# Tuning a minibinder against exodeoxyribonuclease III

The surface this binder covers is a patchwork of helices and loops, with a touch of strand, where charged and nonpolar side chains lie among exposed backbone groups. It belongs to exodeoxyribonuclease III from Alphaproteobacteria, and the binder is a helical protein of 81 residues. Every structure and every change in binding described here is computed, not measured.

Target sequence: MTKIVSWNVNSIRVRLPHLVQLKKTIDPDVIMLQETKSTDENFPFNDIKEMGFEIITKGQKSYNGVAILSKIPMELIANELPGNAKDEQARFIEVKINDSDPFNVATIYLPNGNPVDTEKFPYKLDWMQRLKDYAKKKIDNQETVIFGGDYNIIPNRGDAVNIEKWKSDALHHPDSIKIFREIINLGLTDVFRVFNSKEFEFTYWDYSRGSWEKDNGLRIDHFLSTPSATDRIIDCQIEKQFRGLERPSDHVPIWFEIK

Starting binder: DDDDDRRRRRRRRRLLRVFRRVLRRQINSPEYKERFGNDVKTREAQEYLKDALKKQFELMNVEEDDQAFILDELLEYLRRL

The two are predicted to dock like this:
């Protein structure tokens, strides 16, 4: 059985102590990271290798950045979504995990898309369409893939305290939700919902005063699994307690277990 | 259109597999066992499960056309247990 974490770390160097704590508590086999905020040259390879992980990373200066860490041998499959040769943003890595029954994971750092009246929103929608096209090929080929990460999407009314205020925001805009639902309806599964029916289980709390204390969060970190991957997944959890640590990320780890 | 029908049938088969797992989690939950025990066949039990499944379809972004089909198949599945 293999444990896979997804975590928007909001700077990998700042969160190294919490990465150590994640290893001590969950002890994951694979960790998918978003918002590493590190170039490949400045990524803390030695600190992470000392924890027993192989590393595949894609960084850029100051912004974005994704990585996959694994105790299990892995093979790079893709480090970009096809369909836009000019897009150099570090938001996607897919690897094959060479476990006894191999499967693929992809770390997703989907564009935030705000403000909606800027070019950032069309970029978000285009990125989502490219993800849809990519995932469709995986499903049509019956591949075992889990696309996990920071989706910057609030799927439903139970994924935010007051969903109505988010309808003008890129995270829940009707155009965003339309494409997200199209992605799901290709045949992907929101893995957390296989195991949890409770509303208001969040993965993110901004740093504004009172948000964490009042549980005024969002669920915007997701695992979307292809049918053959879904059949093998036996658990999915949110590690809410990480938001209460000293100098926490605004996101917490999520994880699933696959056999 | 034949390709659309094949794609919809495949999607529905996949959804049925997922929702059978969801349904089994629900009927094995402490909350369900407290109220109904092992009963999944009486009108009261099936109405309770019908409402729980409708909530789950919403949470999982299932399209309305698929919801009716999946619900009917799951209720029939329960009757055969």
């Amino acid at each position: 059985m293999t444990k896979i974490v997804s975590w928007n770390v909001n700077s990998i160097r700042v969160r190294l102590p919490h990465l150590v704590q994640l290893k001590k508590t969950i002890d994951p086999d694979v960790i998918m990271l978003q918002e590493t905020k590190s170039t490949d040259e400045n990524f803390p390879f030695n600190d992470i290798k000392e924890m027993g992980f192989e590393i595949i990373t894609k960084g850029q200066k100051s912004y974005n950045g994704v990585a996959i860490l694994s105790k299990i041998p892995m093979e790079l499959i893709a480090n970009e979504l096809p369909g836009n040769a000019k897009d150099e943003q570090a938001r996607f890595i897919e690897v094959k995990i060479n476990d006894s029954d191999p499967f693929n994971v992809a770390t997703i750092y989907l564009p935030n898309g705000n403000p909606v009246d800027t070019e950032k929103f069309p970029y978000k929608l285009d990125w989502m369409q490219r993800l849809k096209d990519y995932a469709k090929k995986k499903i049509d080929n019956q591949e075992t893939v889990i696309f996990g990460g920071d989706y910057n999407i609030i799927p439903n009314r139970g994924d935010a305290v007051n969903i109505e205020k988010w309808k003008s925001d890129a995270l829940h805009h009707p155009d965003s939700i339309k494409i997200f639902r199209e992605i799901i309806n290709l045949g992907l599964t929101d893995v957390f919902r296989v195991f949890n029916s409770k509303e208001f289980e969040f993965t993110y709390w901004d740093y504004s005063r009172g948000s964490w204390e009042k549980d005024n969060g969002l669920r915007i970190d997701h695992f979307l699994s292809t049918p053959s991957a879904t059949d093998r997944i036996i658990d999915c959890q949110i590690e809410k307690q990480f938001r209460g640590l000293e100098r926490p990320s605004d996101h917490v780890p999520i994880w699933f277990e696959i056999k | 259109d034949d390709d659309d029908d094949r794609r919809r049938r495949r999607r529905r088969r996949r959804l049925l597999r997922v929702f059978r797992r969801v349904l089994r989690r629900q009927i094995n939950s402490p909350e369900y066992k407290e109220r109904f025990g092992n009963d999944v066949k009486t009108r009261e039990a099936q109405e309770y499960l019908k409402d729980a499944l409708k909530k789950q379809f919403e949470l999982m972004n299932v399209e309305e056309d698929d919801q009716a089909f999946i619900l009917d198949e799951l209720l029939e599945y329960l009757r055969r247990l």

Each variant is built from the best design so far, called the parent, and compared with it. The starting binder is the first parent.

## Where helices 1 and 3 meet the target

The thing to know about R21V is that it is predicted to weaken the interaction. In binder helix 1, R21 hydrogen-bonds to the backbone of target T230 and I233. Valine rests against target V194 but cannot donate such bonds, and binder R25 also loses its hydrogen bonds to target V194 and S197. The new nonpolar contact apparently does not repay these losses.

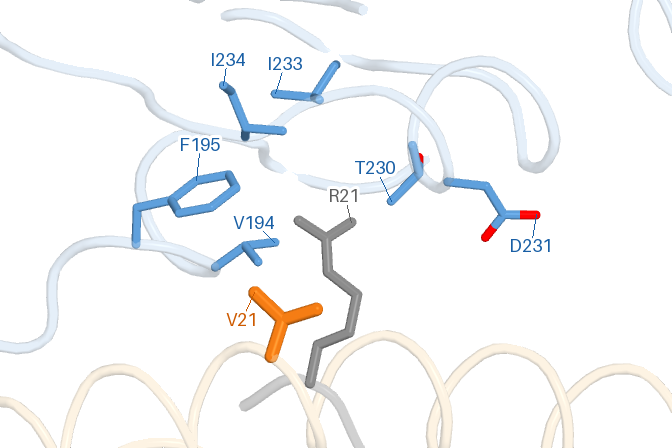
R21V near target V194, T230 and I233, with the old side chain gray, the new one orange and target residues blue. These views use one predicted model apiece and draw its polar contacts as dashes; the text follows the consensus of the predictions, so the two can differ.

With R7H, predicted affinity holds at the parent's level. R7, early in helix 1, sits near the like charge of target K136, whereas histidine makes no lasting contact. Removing that repulsion seems to be worth little.

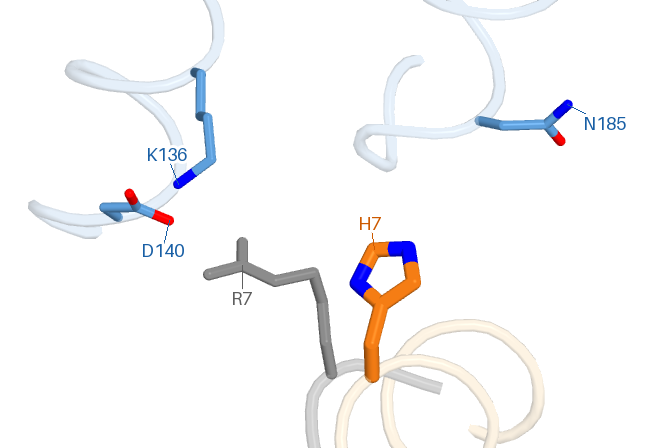
R7H with target K136, D140 and N185.

The R21S variant's predicted affinity sinks far below the parent's, and no reliable bound pose emerges. Serine is probably too short for arginine's backbone bonds, and it lacks the nonpolar surface that valine offers.

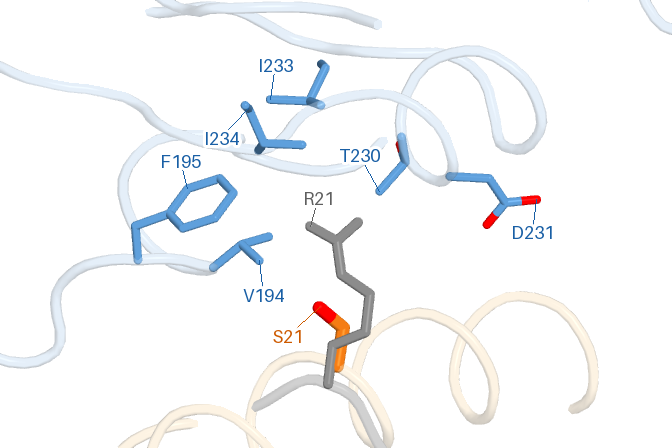
R21S with target V194, T230 and I233.

Against the parent, Q56E likely loses heavily on binding. Q56, in helix 3, hydrogen-bonds to the backbone of target R193 and to S197, while the variant cannot be placed with confidence. Glutamate has nearly the same shape but is charged and lacks the amide NH₂, so this site may need a hydrogen-bond donor.

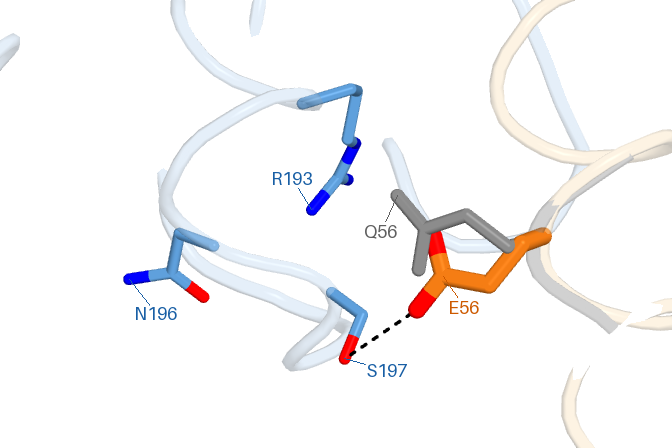
Q56E with target R193, N196 and S197.

Under E63R, the modelled interface becomes neither stronger nor weaker. Both side chains at this binder loop position lie against target N185, which suggests that charge matters little here.

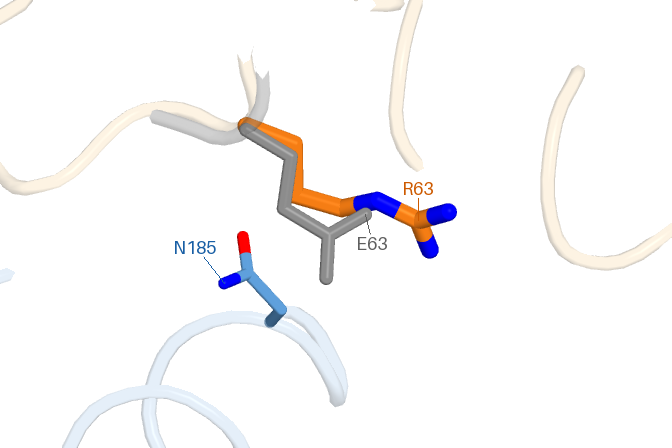
E63R beside target N185.

R21K is expected to leave the strength of the interaction essentially alone. Lysine gives up the bond to target T230, but keeps the one to the I233 backbone and leans on V194 and D231. Unlike valine and serine, it is a long, positively charged donor, which seems to be what position 21 needs.

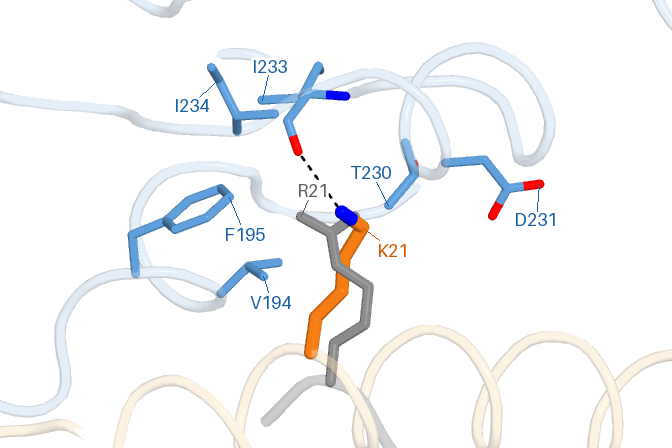
R21K with target V194, T230, D231 and I233.

For K55R, computed affinity stays about where it was. K55, in helix 3, has no persistent partner, and arginine approaches the like charge of target R157 at no evident cost.

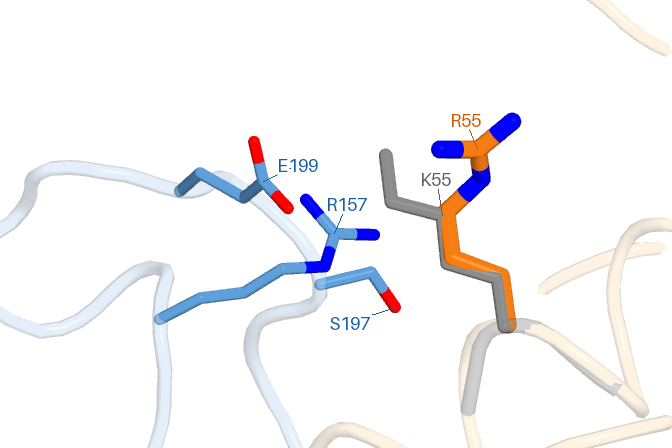
K55R with target R157, S197 and E199.

The R17L+E63D variant's affinity probably falls below the parent's. Leucine cannot make the salt bridge from R17, in helix 1, to target D231, and aspartate shortens the side chain beside target N185. Since position 63 tolerates arginine, the salt bridge is the likelier loss, but neither mutation is tested alone and the variant's pose is uncertain.

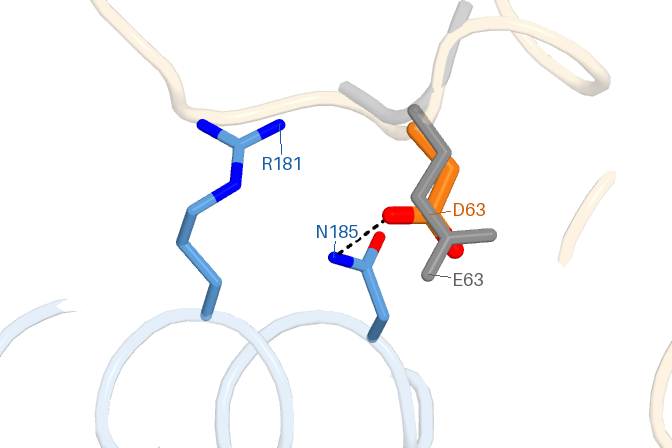
E63D with target R181 and N185.

V18I+R25I likely binds far less well than the parent, and it yields no trustworthy pose. In helix 1, V18 only grazes target T189, V194 and T230, while R25 lies against F195 and hydrogen-bonds to S197 and the V194 backbone. Isoleucine at 25 cannot make those bonds, though the added bulk at 18 may also hurt.

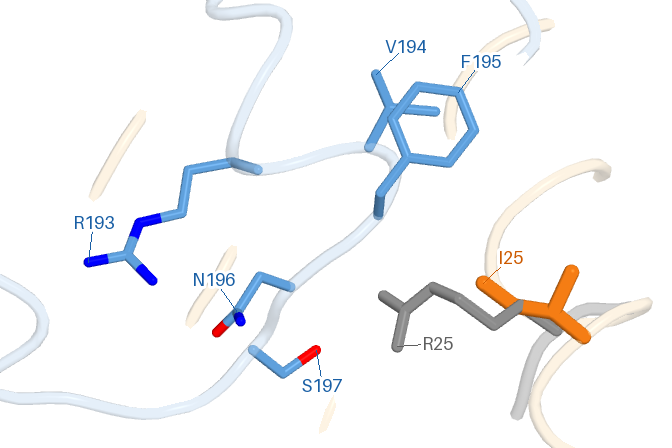
R25I, with the variant overlaid on the parent's pose, near target V194, F195 and S197.

## Around the rim of the interface

Under E63A, the interface is predicted to stay about as strong. Alanine only brushes target N185, and binder V18 settles against target T189. The glutamate's contact appears dispensable.

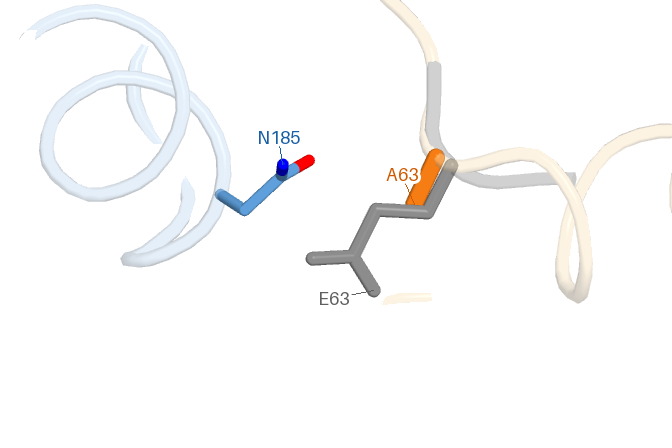
E63A beside target N185.

K55H+E63G likewise leaves predicted binding about unchanged. Histidine gains contact with target E199, while glycine gives up the contact with N185. Either both effects are small or they cancel.

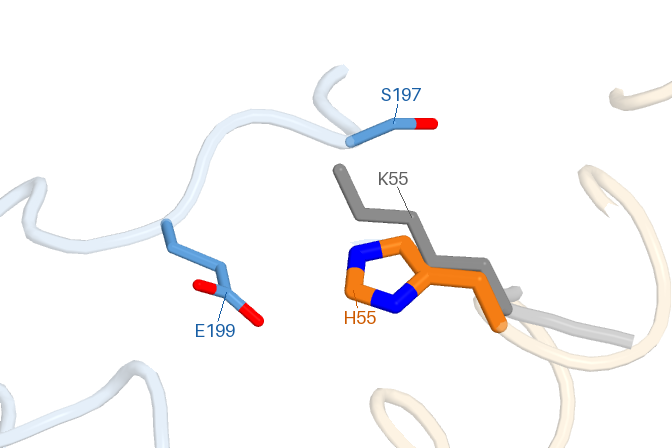
K55H with target S197 and E199.

With R7F, the parent's computed affinity is retained. Phenylalanine trades the repulsion from target K136 for a nonpolar contact with L186. As with histidine, an apparently helpful change at this position brings no clear gain.

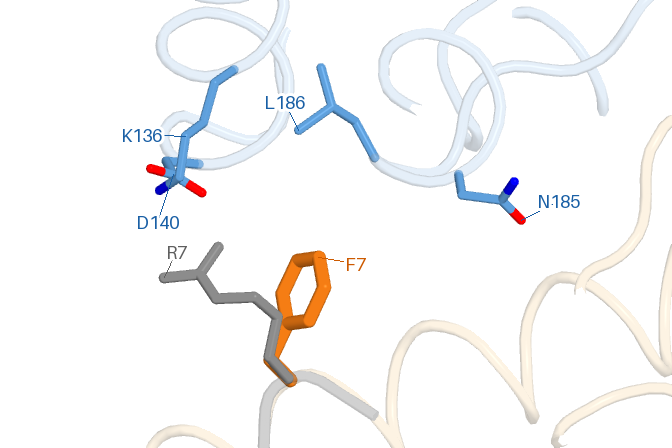
R7F with target K136, D140 and L186.

The E58H variant's affinity probably stays level with the parent's. This helix 3 position loses its salt bridge to target R157 but keeps its backbone hydrogen bond to N156. The bridge seems to add little, as is common when water competes for the charges.

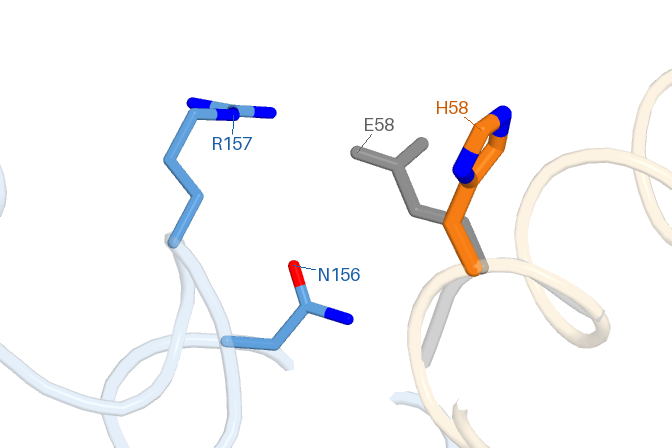
E58H with target N156 and R157.

## Helix 1 and the binder loop

Against the parent, L15G likely loses on binding, with no dependable pose. L15 has no regular contact with the target, so the interface contacts do not explain this. Glycine favors helices poorly and removes a large nonpolar side chain, so it may unsettle helix 1 or the binder's core.

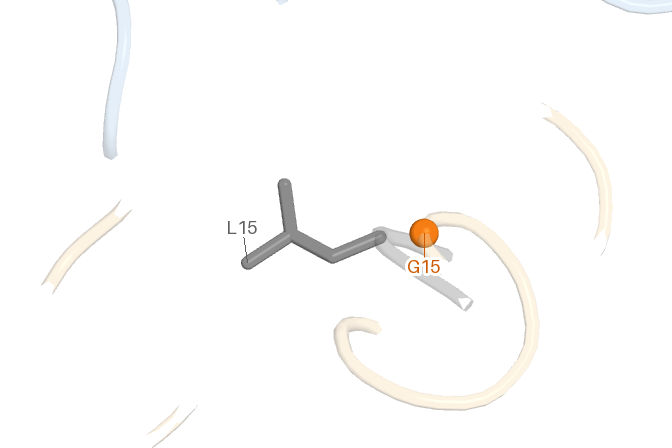
L15G, with no target residue near enough to be drawn.

Under V62Y, the modelled interface becomes much stronger. V62, in the binder loop, has no stable contact, whereas tyrosine packs against target I184 and hydrogen-bonds to T189. A long ring tipped with a hydroxyl plausibly suits this pairing of nonpolar and polar neighbors. Binder Q56 and L59 also shift their contacts, with Q56 now bonding to the backbone of target N196. This variant becomes the parent, the first to replace the starting binder.

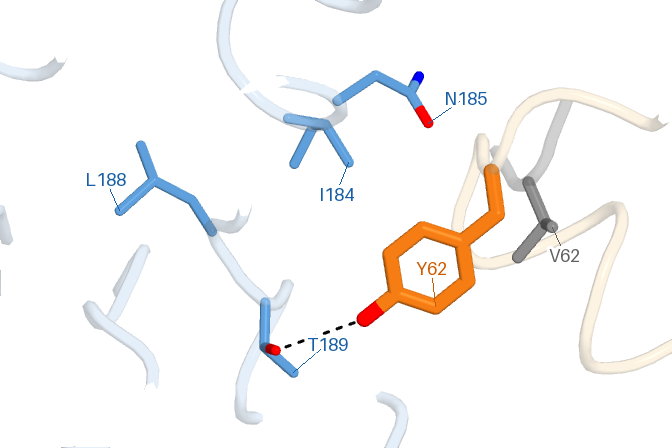
V62Y with target I184, L188 and T189.

Y62N is predicted to weaken the interaction sharply relative to this new parent, and no convincing pose is found. Asparagine can form hydrogen bonds, but it probably cannot cover target I184 and reach T189 as tyrosine does. Polarity alone seems insufficient, and Y62 stays.

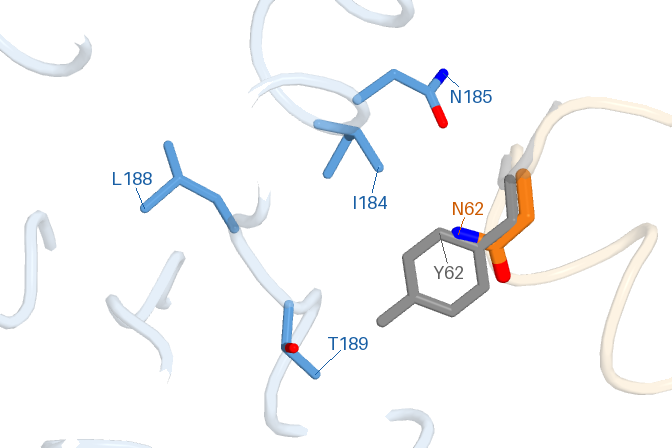
Y62N with target I184, L188 and T189.

With R7E+R14H, predicted affinity improves over the parent. R7 has no consistent contact in the Y62 design, whereas E7 forms a salt bridge with target K136, though it also nears the like charge of D140. Farther along helix 1, R14 lies against target P227. H14 keeps that contact, adds one with T230 and hydrogen-bonds to T189, while binder R11 comes to rest on target G187. Either mutation or both could account for the gain, and both are carried forward.

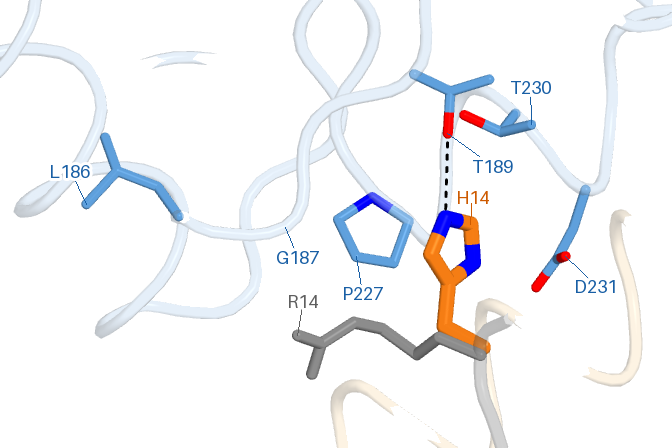
R14H with target T189, P227 and T230.

## The whole interface

The best design is R7E+R14H+V62Y. It is predicted to bind far better than the starting binder, and its interface is modelled with confidence.

Final binder: DDDDDRERRRRRRHLLRVFRRVLRRQINSPEYKERFGNDVKTREAQEYLKDALKKQFELMNYEEDDQAFILDELLEYLRRL

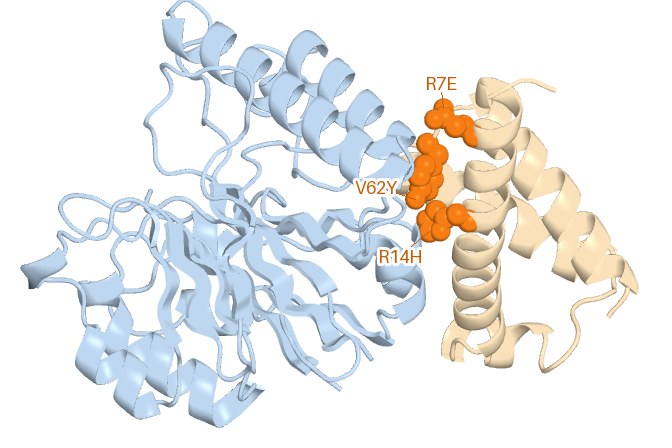
The final complex, with the target pale blue, the binder pale orange and the side chains that differ from the start as orange spheres.

The predictions favor a binder that hydrogen-bonds to this target's exposed backbone. That means a long, positive donor at binder position 21, either arginine or lysine, and glutamine at 56. R25 and the R17 salt bridge to target D231 also look worth keeping, though each is changed only alongside another mutation.

The clearest predicted gain comes from tyrosine at 62, which packs on target I184 and bonds to T189 and, in the final model, the L188 backbone. Glutamate at 7 and histidine at 14 are favored as a pair, facing target K136 and the patch of T189, P227 and T230 respectively. Binder positions 55, 58 and 63 tolerate substitution, with no computed gain from the residues tried.

The models argue against short side chains at 21, glutamate at 56, asparagine at 62 and glycine at 15, even though that last position makes no lasting contact with the target.